User: How does a binder hold a site that mixes greasy side chains, backbone groups in need of hydrogen bonds, and acidic residues? The target is a bacterial chloramphenicol phosphotransferase-like protein.

Target sequence: MPESNKQNLVVIEAFLEAAKRYARGGYDVIVDGIVGPWFLEPWKALAQEDYEVHYIVLRASKKETMKRAVERSKLDRKTNIELVETMWEQFSGLGIYESNVIDTTTFTIKDTVSAIKERVACGTSLLS

Starting minibinder, 81 residues: MTELERLLRELAEAFARALASEDALDEGIVEVSVELPGGMEATIRLYRDEDGQAVATLRRSPADDPDDDDEVQTRLIIRRR

The two are predicted to dock like this:
Amino acid sequence: MPESNKQNLVVIEAFLEAAKRYARGGYDVIVDGIVGPWFLEPWKALAQEDYEVHYIVLRASKKETMKRAVERSKLDRKTNIELVETMWEQFSGLGIYESNVIDTTTFTIKDTVSAIKERVACGTSLLS
Amino acid sequence: MTELERLLRELAEAFARALASEDALDEGIVEVSVELPGGMEATIRLYRDEDGQAVATLRRSPADDPDDDDEVQTRLIIRRR
């Protein structure tokens, strides 16, 4: 049972509950990782309650993404290059969520943090 | 109690432990992790950002995964209204 789709749902449920609890406590809560638009329904439901929910996609060009993945694989061999390409393709056309994409092709980590903060402050990536 | 219910309880308890450690937040980062099946882990990290805002980061990752900021990533950011 540990590898079932049900395990993923348990973690999502736990993260939703933690996010509500910490947000009520005055925290900015960040769910870090990879959540495609097809998994947004629970988070959109949260946005209908007393919470702001921002959704941001960090995407470099395909060329730069694959270049970074190849360079990392030379150092660690745990990088799954085929998976990186598949994930990029899944995020390459997001329809209404294209406005939620920050193009990170030329960004440092500091640039990315600044861009995220600006979107949160301005509300340009809010879910509704 | 099923294995999935035990996992949910363990995650909830870990998040509660992190909250109970909040007083240490002003001196550093509070971090609590829970092992997940399949070599994964769930981590909560509490810190103050450069503006003094309390931040809680929730992440599910392979236990030995390095920082992968070079790949497609998403952020969900939740604040009280």
């Amino acid at each position: 049972m540990p590898e079932s789709n049900k395990q993923n749902l348990v973690v999502i449920e736990a993260f939703l509950e933690a996010a509500k609890r910490y947000a009520r406590g005055g925290y900015d809560v960040i769910v870090d990782g990879i959540v495609g638009p097809w998994f947004l329904e629970p988070w959109k439901a949260l946005a209908q309650e007393d919470y702001e929910v921002h959704y941001i996609v960090l995407r470099a060009s395909k060329k730069e993404t694959m270049k970074r993945a190849v360079e990392r694989s030379k150092l660690d061999r745990k990088t799954n290059i085929e998976l990186v390409e598949t994930m990029w393709e899944q995020f390459s056309g997001l329809g209404i969520y294209e406005s939620n994409v920050i193009d990170t092709t030329t960004f440092t980590i500091k640039d990315t943090v600044s861009a995220i903060k600006e979107r949160v402050a301005c509300g340009t990536s809010l879910l509704s | 109690m099923t294995e999935l219910e035990r996992l949910l309880r363990e995650l909830a308890e870990a998040f509660a432990r992190a909250l109970a450690s909040e007083d240490a937040l002003d001196e550093g980062i509070v971090e609590v992790s829970v092992e997940l099946p399949g070599g994964m882990e769930a981590t909560i990290r509490l810190y103050r950002d450069e503006d003094g805002q309390a931040v809680a980061t929730l992440r599910r990752s392979p236990a030995d995964d390095p920082d992968d900021d070079d790949e497609v990533q998403t952020r969900l950011i939740i604040r009280r209204r």

Reply: It has to cover the nonpolar surface while giving the polar groups partners. The binder's first helix lies against target Val10, Val11, Ala14 and Tyr22. Its third strand pairs with the target backbone from Asp28 to Asp32, and its fourth runs between the target strands carrying Val31 and His54. Every structure and binding outcome here is a prediction, with no measurement behind it. Each trial is compared with the template, the best design so far.

User: What do Thr57Val in the third strand and Gln73Ile and Thr74Asn in the fourth do?

Reply: Predicted binding is essentially unchanged, so the starting design remains the template. Val57 settles against target Ile30, while Ile73 keeps its backbone bond to target Leu58 but stops packing there. Asn74 retains a hydrogen bond to target Val35 and loses those to Gly33.

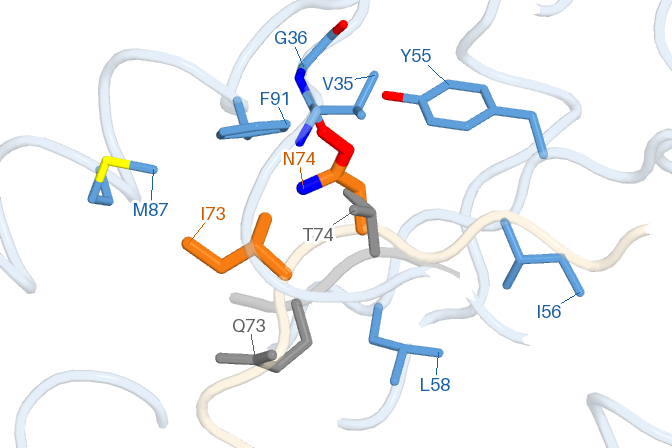
Thr74Asn and Gln73Ile, with old side chains gray, new ones orange, and target residues including Val35, Tyr55, Leu58 and Phe91 blue. Only one of the repeated predictions is pictured each time, with dashes for its possible hydrogen bonds; the text follows the consensus of the predictions, so the two can differ.

User: And Arg75Tyr, in the fourth strand?

Reply: It reduces predicted binding and is dropped. Tyrosine still touches target Asp32 and Leu58 and keeps the backbone pairing, but cannot form arginine's salt bridge with Asp32. That suggests the positive charge matters here.

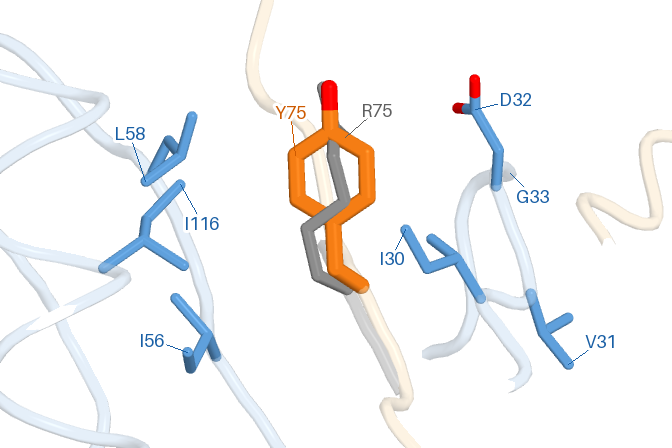
Arg75Tyr beside target Asp32, Ile56 and Leu58.

User: What about Val55Ala, Ala56Ser and Leu58Ala along the third strand?

Reply: Predicted binding is greatly reduced, and the template stays. Binder Leu58 sits among target Phe15, Ala18, Val29 and Val31, whereas Ala58 ends up by target Thr112 and Val113. The displaced strand loses its backbone bonds to target Asp28, Ile30 and Asp32. Lost nonpolar bulk may unseat it, though no single mutation can be blamed.

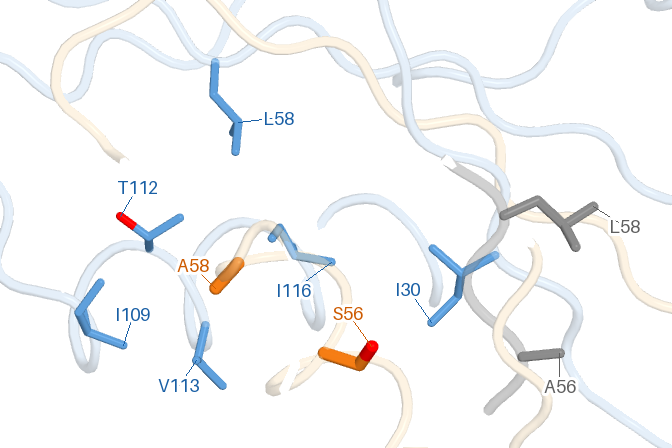
Leu58Ala and Ala56Ser near target Ile30, Thr112 and Val113, with the old binder laid onto the new pose.

User: How do Ala54Lys and Leu58Ile in that strand fare alongside Arg75Lys?

Reply: Together they improve predicted binding, and all three enter the template. Lys54 adds a hydrogen bond to the backbone of target Gly25 and contact with Gly26. Ile58 packs less widely than leucine but holds target Phe15 and the strand pairing. Lys75 preserves the salt bridge to target Asp32 and touches Ile116 instead of Leu58. Lys54's longer reach is a plausible contributor, but this trial does not isolate it.

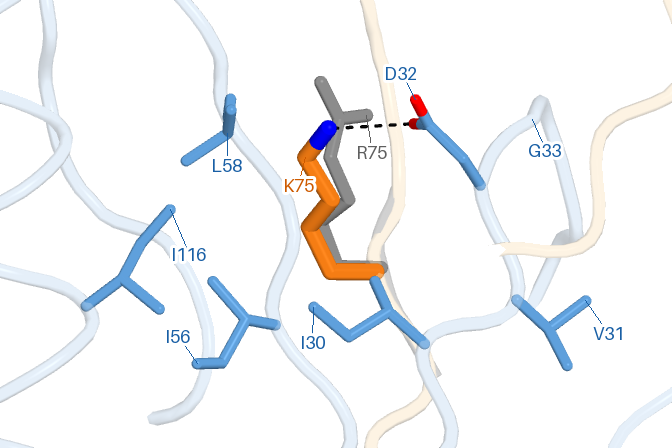
Arg75Lys with target Asp32, Leu58 and Ile116.

User: What if Arg79Glu reverses a charge in the fourth strand?

Reply: Predicted binding holds level, and the template keeps arginine. Salt bridges to target Asp28 and Glu52 give way to like charges close together, but the backbone bond to Glu52 survives and a hydrogen bond to target His54 appears. Either that compensates, or these bridges contribute little.

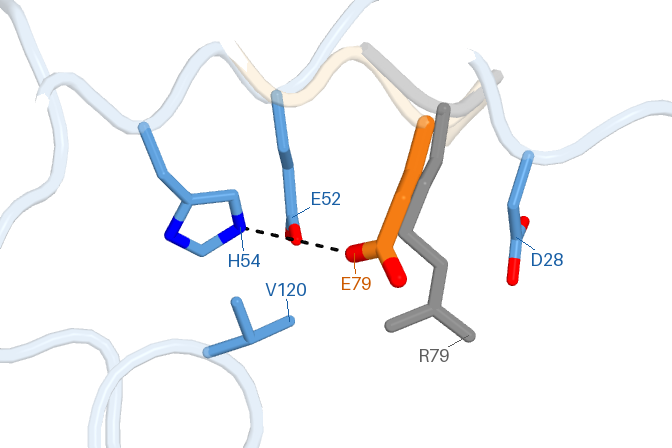
Arg79Glu among target Asp28, Glu52 and His54.

User: What comes of Leu4Gln in the first helix, with Ile58Leu and Gln73Arg?

Reply: There is no real change in predicted binding, and the set is not kept. Gln4 loses contact with target Gln7, binder Leu58 regains target Ala18, Val29 and Val31, and Arg73 forms a salt bridge with target Asp32. Gains and losses may cancel.

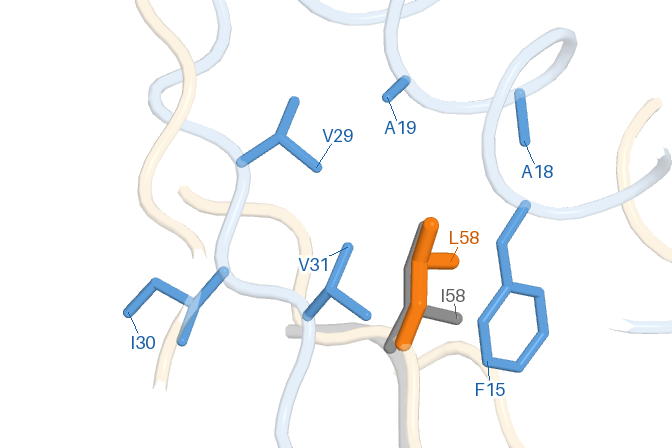
Ile58Leu facing target Phe15, Ala18, Val29 and Val31.

User: And Ile77Val, in the fourth strand?

Reply: Predicted binding is about the same, so isoleucine stays. The shorter valine no longer reaches target Ile30 but still rests on His54 and Val120, which seems sufficient.

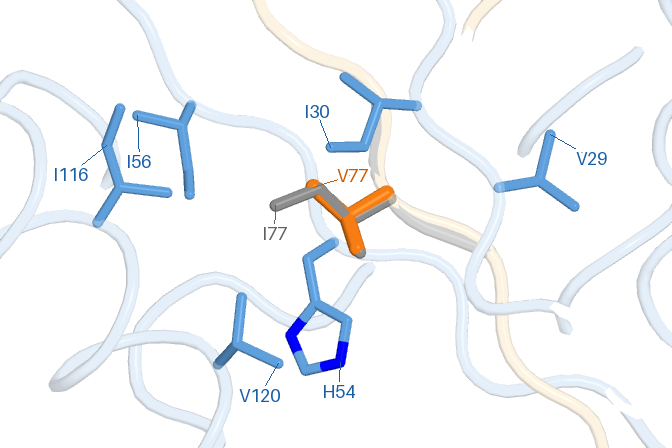
Ile77Val near target Ile30, His54 and Val120.

User: How about Leu25Phe in the first helix, Asp70Glu in the loop before the fourth strand, and Arg79His?

Reply: This set reduces predicted binding and is discarded. Phe25 touches target Tyr27 as leucine does. Glu70 loses the salt bridge to target Arg72, and His79 trades its bridges for a hydrogen bond to target Glu52. Since Arg79Glu is tolerated, the lost charge at 79 is an unlikely explanation alone, and the cause remains unresolved.

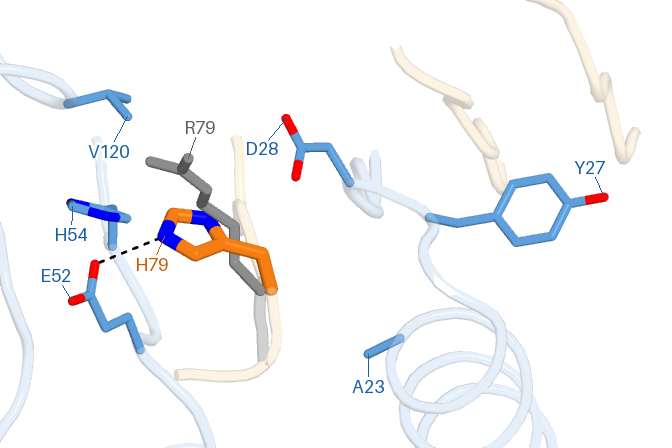
Arg79His beside target Asp28, Glu52 and His54.

User: What does Val55Gln do in the third strand?

Reply: It leaves predicted binding unchanged and is not adopted. Nonpolar contact with target Ile30 is replaced by a hydrogen bond to Asp28, apparently an even exchange.

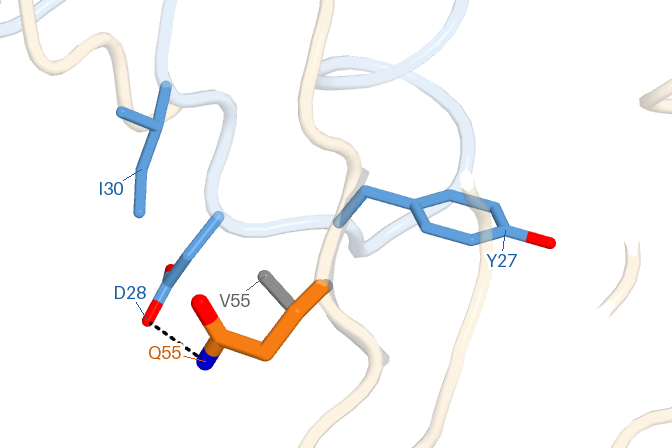
Val55Gln with target Tyr27, Asp28 and Ile30.

User: And Thr57Glu, farther along?

Reply: Predicted binding barely moves, and the template stands. Threonine only grazes target Ile30, while the longer glutamate lies against it, to no evident benefit.

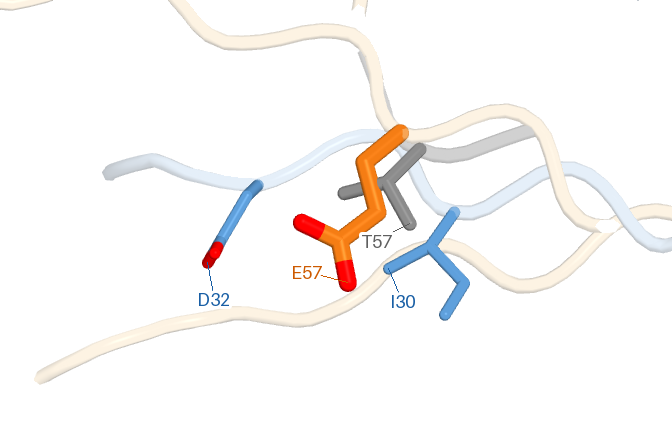
Thr57Glu near target Ile30 and Asp32.

User: What about Asp67Asn in the loop?

Reply: Again predicted binding is unchanged, so aspartate remains. Asp67 has no lasting partner on the target. Asn67 gains a backbone hydrogen bond with target Arg72, which appears to add little.

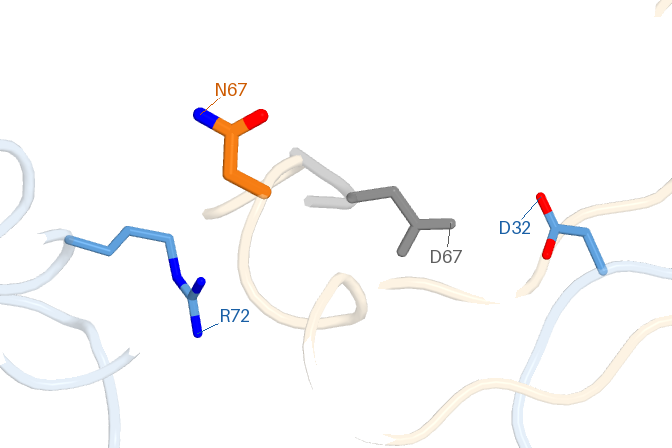
Asp67Asn with target Asp32 and Arg72.

User: What happens with Leu46Lys in the binder's second strand?

Reply: Predicted binding is reduced, and leucine is retained. Leucine lies against the rings of target Tyr22 and Tyr27. Lysine keeps Tyr27 and hydrogen-bonds to it, but loses Tyr22. The new bond probably cannot repay the lost packing and the cost of placing a charge on an aromatic patch.

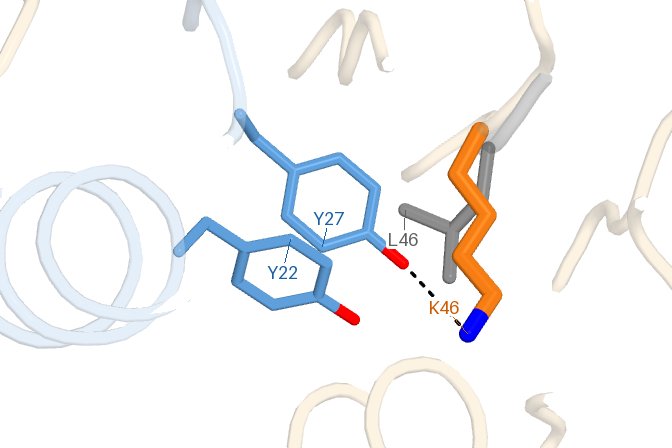
Leu46Lys beside target Tyr22 and Tyr27.

User: How does Gln73Asn do?

Reply: It makes little difference to predicted binding and is left out. Asparagine gains a hydrogen bond to target Asp32 but gives up glutamine's packing against target Leu58, with the backbone pairing intact.

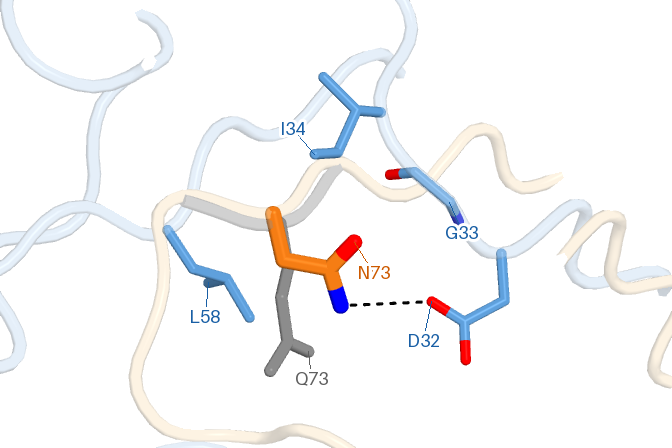
Gln73Asn near target Asp32, Gly33 and Leu58.

User: And Gln73Arg by itself?

Reply: Predicted binding is improved, and Arg73 joins the template. It gives up packing against target Leu58, but forms a salt bridge with Asp32, hydrogen-bonds to that residue's backbone and lies against Gly33. Charge and reach probably supply what asparagine and isoleucine cannot. The same mutation brings no gain alongside Leu4Gln and Ile58Leu, suggesting that one or both offset it.

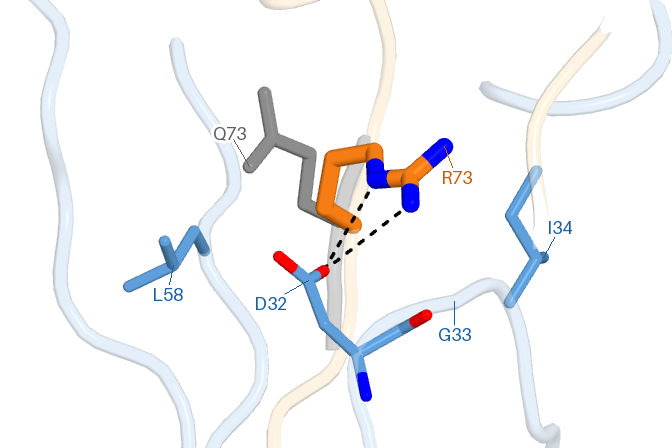
Gln73Arg near target Asp32, Gly33 and Leu58.

User: What of Glu22Ser in the first helix, Arg60Glu in the third strand and Arg81Asn at the C-terminus?

Reply: The combination reduces predicted binding, so none is carried forward. Ser22 loses the hydrogen bond to target Tyr27, Glu60 loses target Asn8 and Val11, and Asn81 no longer bonds to the backbone of target Ala47 and Tyr51. Each shorter side chain gives up polar contacts, and any of them could contribute.

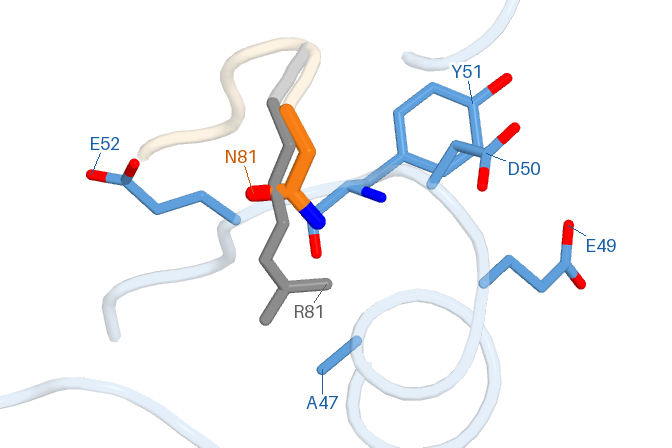
Arg81Asn with target Ala47, Asp50 and Tyr51.

User: What do Glu3Arg in the first helix, Lys54Val and Ile58Trp do together?

Reply: Predicted binding is sharply reduced, and the template stays. Position 3 has little target contact either way. Val54 loses the hydrogen bonds to target Gly25 and Asp28. Trp58 still touches target Phe15 but loses Tyr22, Val31 and the backbone bond to Ile30, and some helix contacts disappear too. Tryptophan may be too bulky for the strand to seat properly, although its effect cannot be separated from the others.

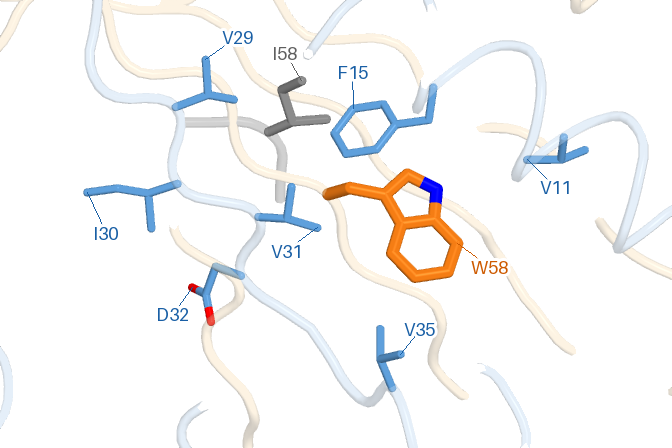
Ile58Trp among target Phe15, Ile30, Val31 and Asp32.

User: And Asp68Ser and Glu71Gly in the loop, with Arg80Lys in the fourth strand?

Reply: Predicted binding stays level, so these are not kept. Position 68 only brushes target Arg72 before and after, and Gly71 largely lets go of target Val84. Lys80 keeps contact with target Arg24 and Tyr51 and adds a salt bridge to Asp50, without a net gain for the set.

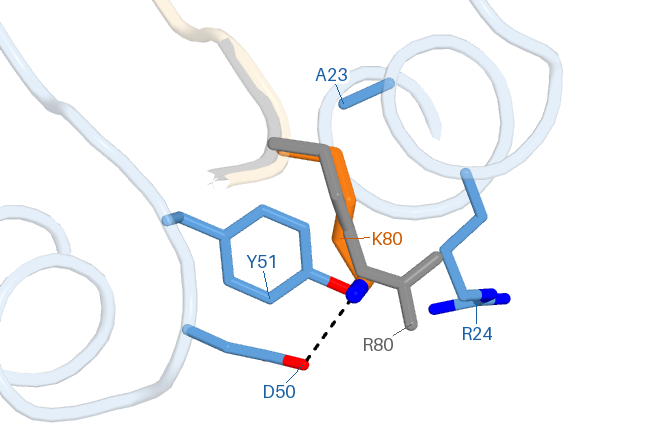
Arg80Lys beside target Ala23, Arg24, Asp50 and Tyr51.

User: Which design comes out best overall?

Reply: The template carrying Ala54Lys, Leu58Ile, Gln73Arg and Arg75Lys. Its predicted binding is improved over the start, and its interface is modelled with confidence.

Final sequence: MTELERLLRELAEAFARALASEDALDEGIVEVSVELPGGMEATIRLYRDEDGQKVATIRRSPADDPDDDDEVRTKLIIRRR

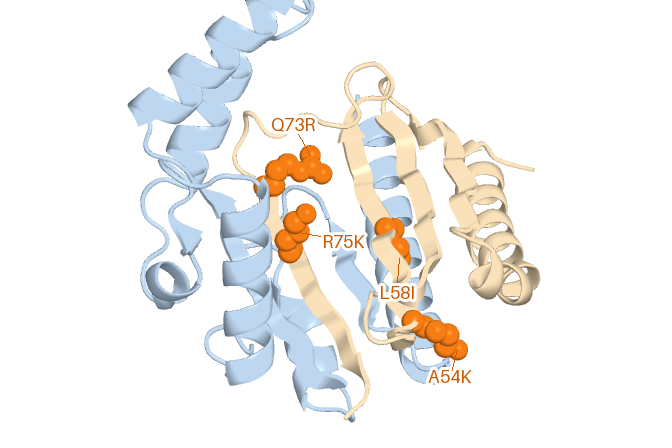
The final complex, with the target pale blue, the binder pale orange and side chains that differ from the start as orange spheres.

User: So what does this target want from a binder?

Reply: The predictions favor two binder strands paired with the target's backbone and supported by nonpolar packing. Binder position 58 suits a medium-sized aliphatic residue, leucine or isoleucine, against target Phe15, and position 46 suits leucine against target Tyr22 and Tyr27. The helix leucines and binder Leu76 and Ile78 cover more nonpolar surface, though no trial tests them individually.

They also favor positive charge around target Asp32, with arginine at binder position 73 and lysine or arginine at 75. Long polar side chains at 54, 60 and 81 may help by reaching hydrogen-bond partners, but that evidence comes from combined mutations. Positions 55, 57, 67, 77 and 79 tolerate the single substitutions tried, and an extra contact alone often leaves predicted binding unchanged.

The predictions argue against removing the charge at 75, putting lysine on the aromatic patch at 46, and third-strand changes that disturb backbone pairing. The largest predicted losses come from combinations that place either a very small or a very large residue at 58.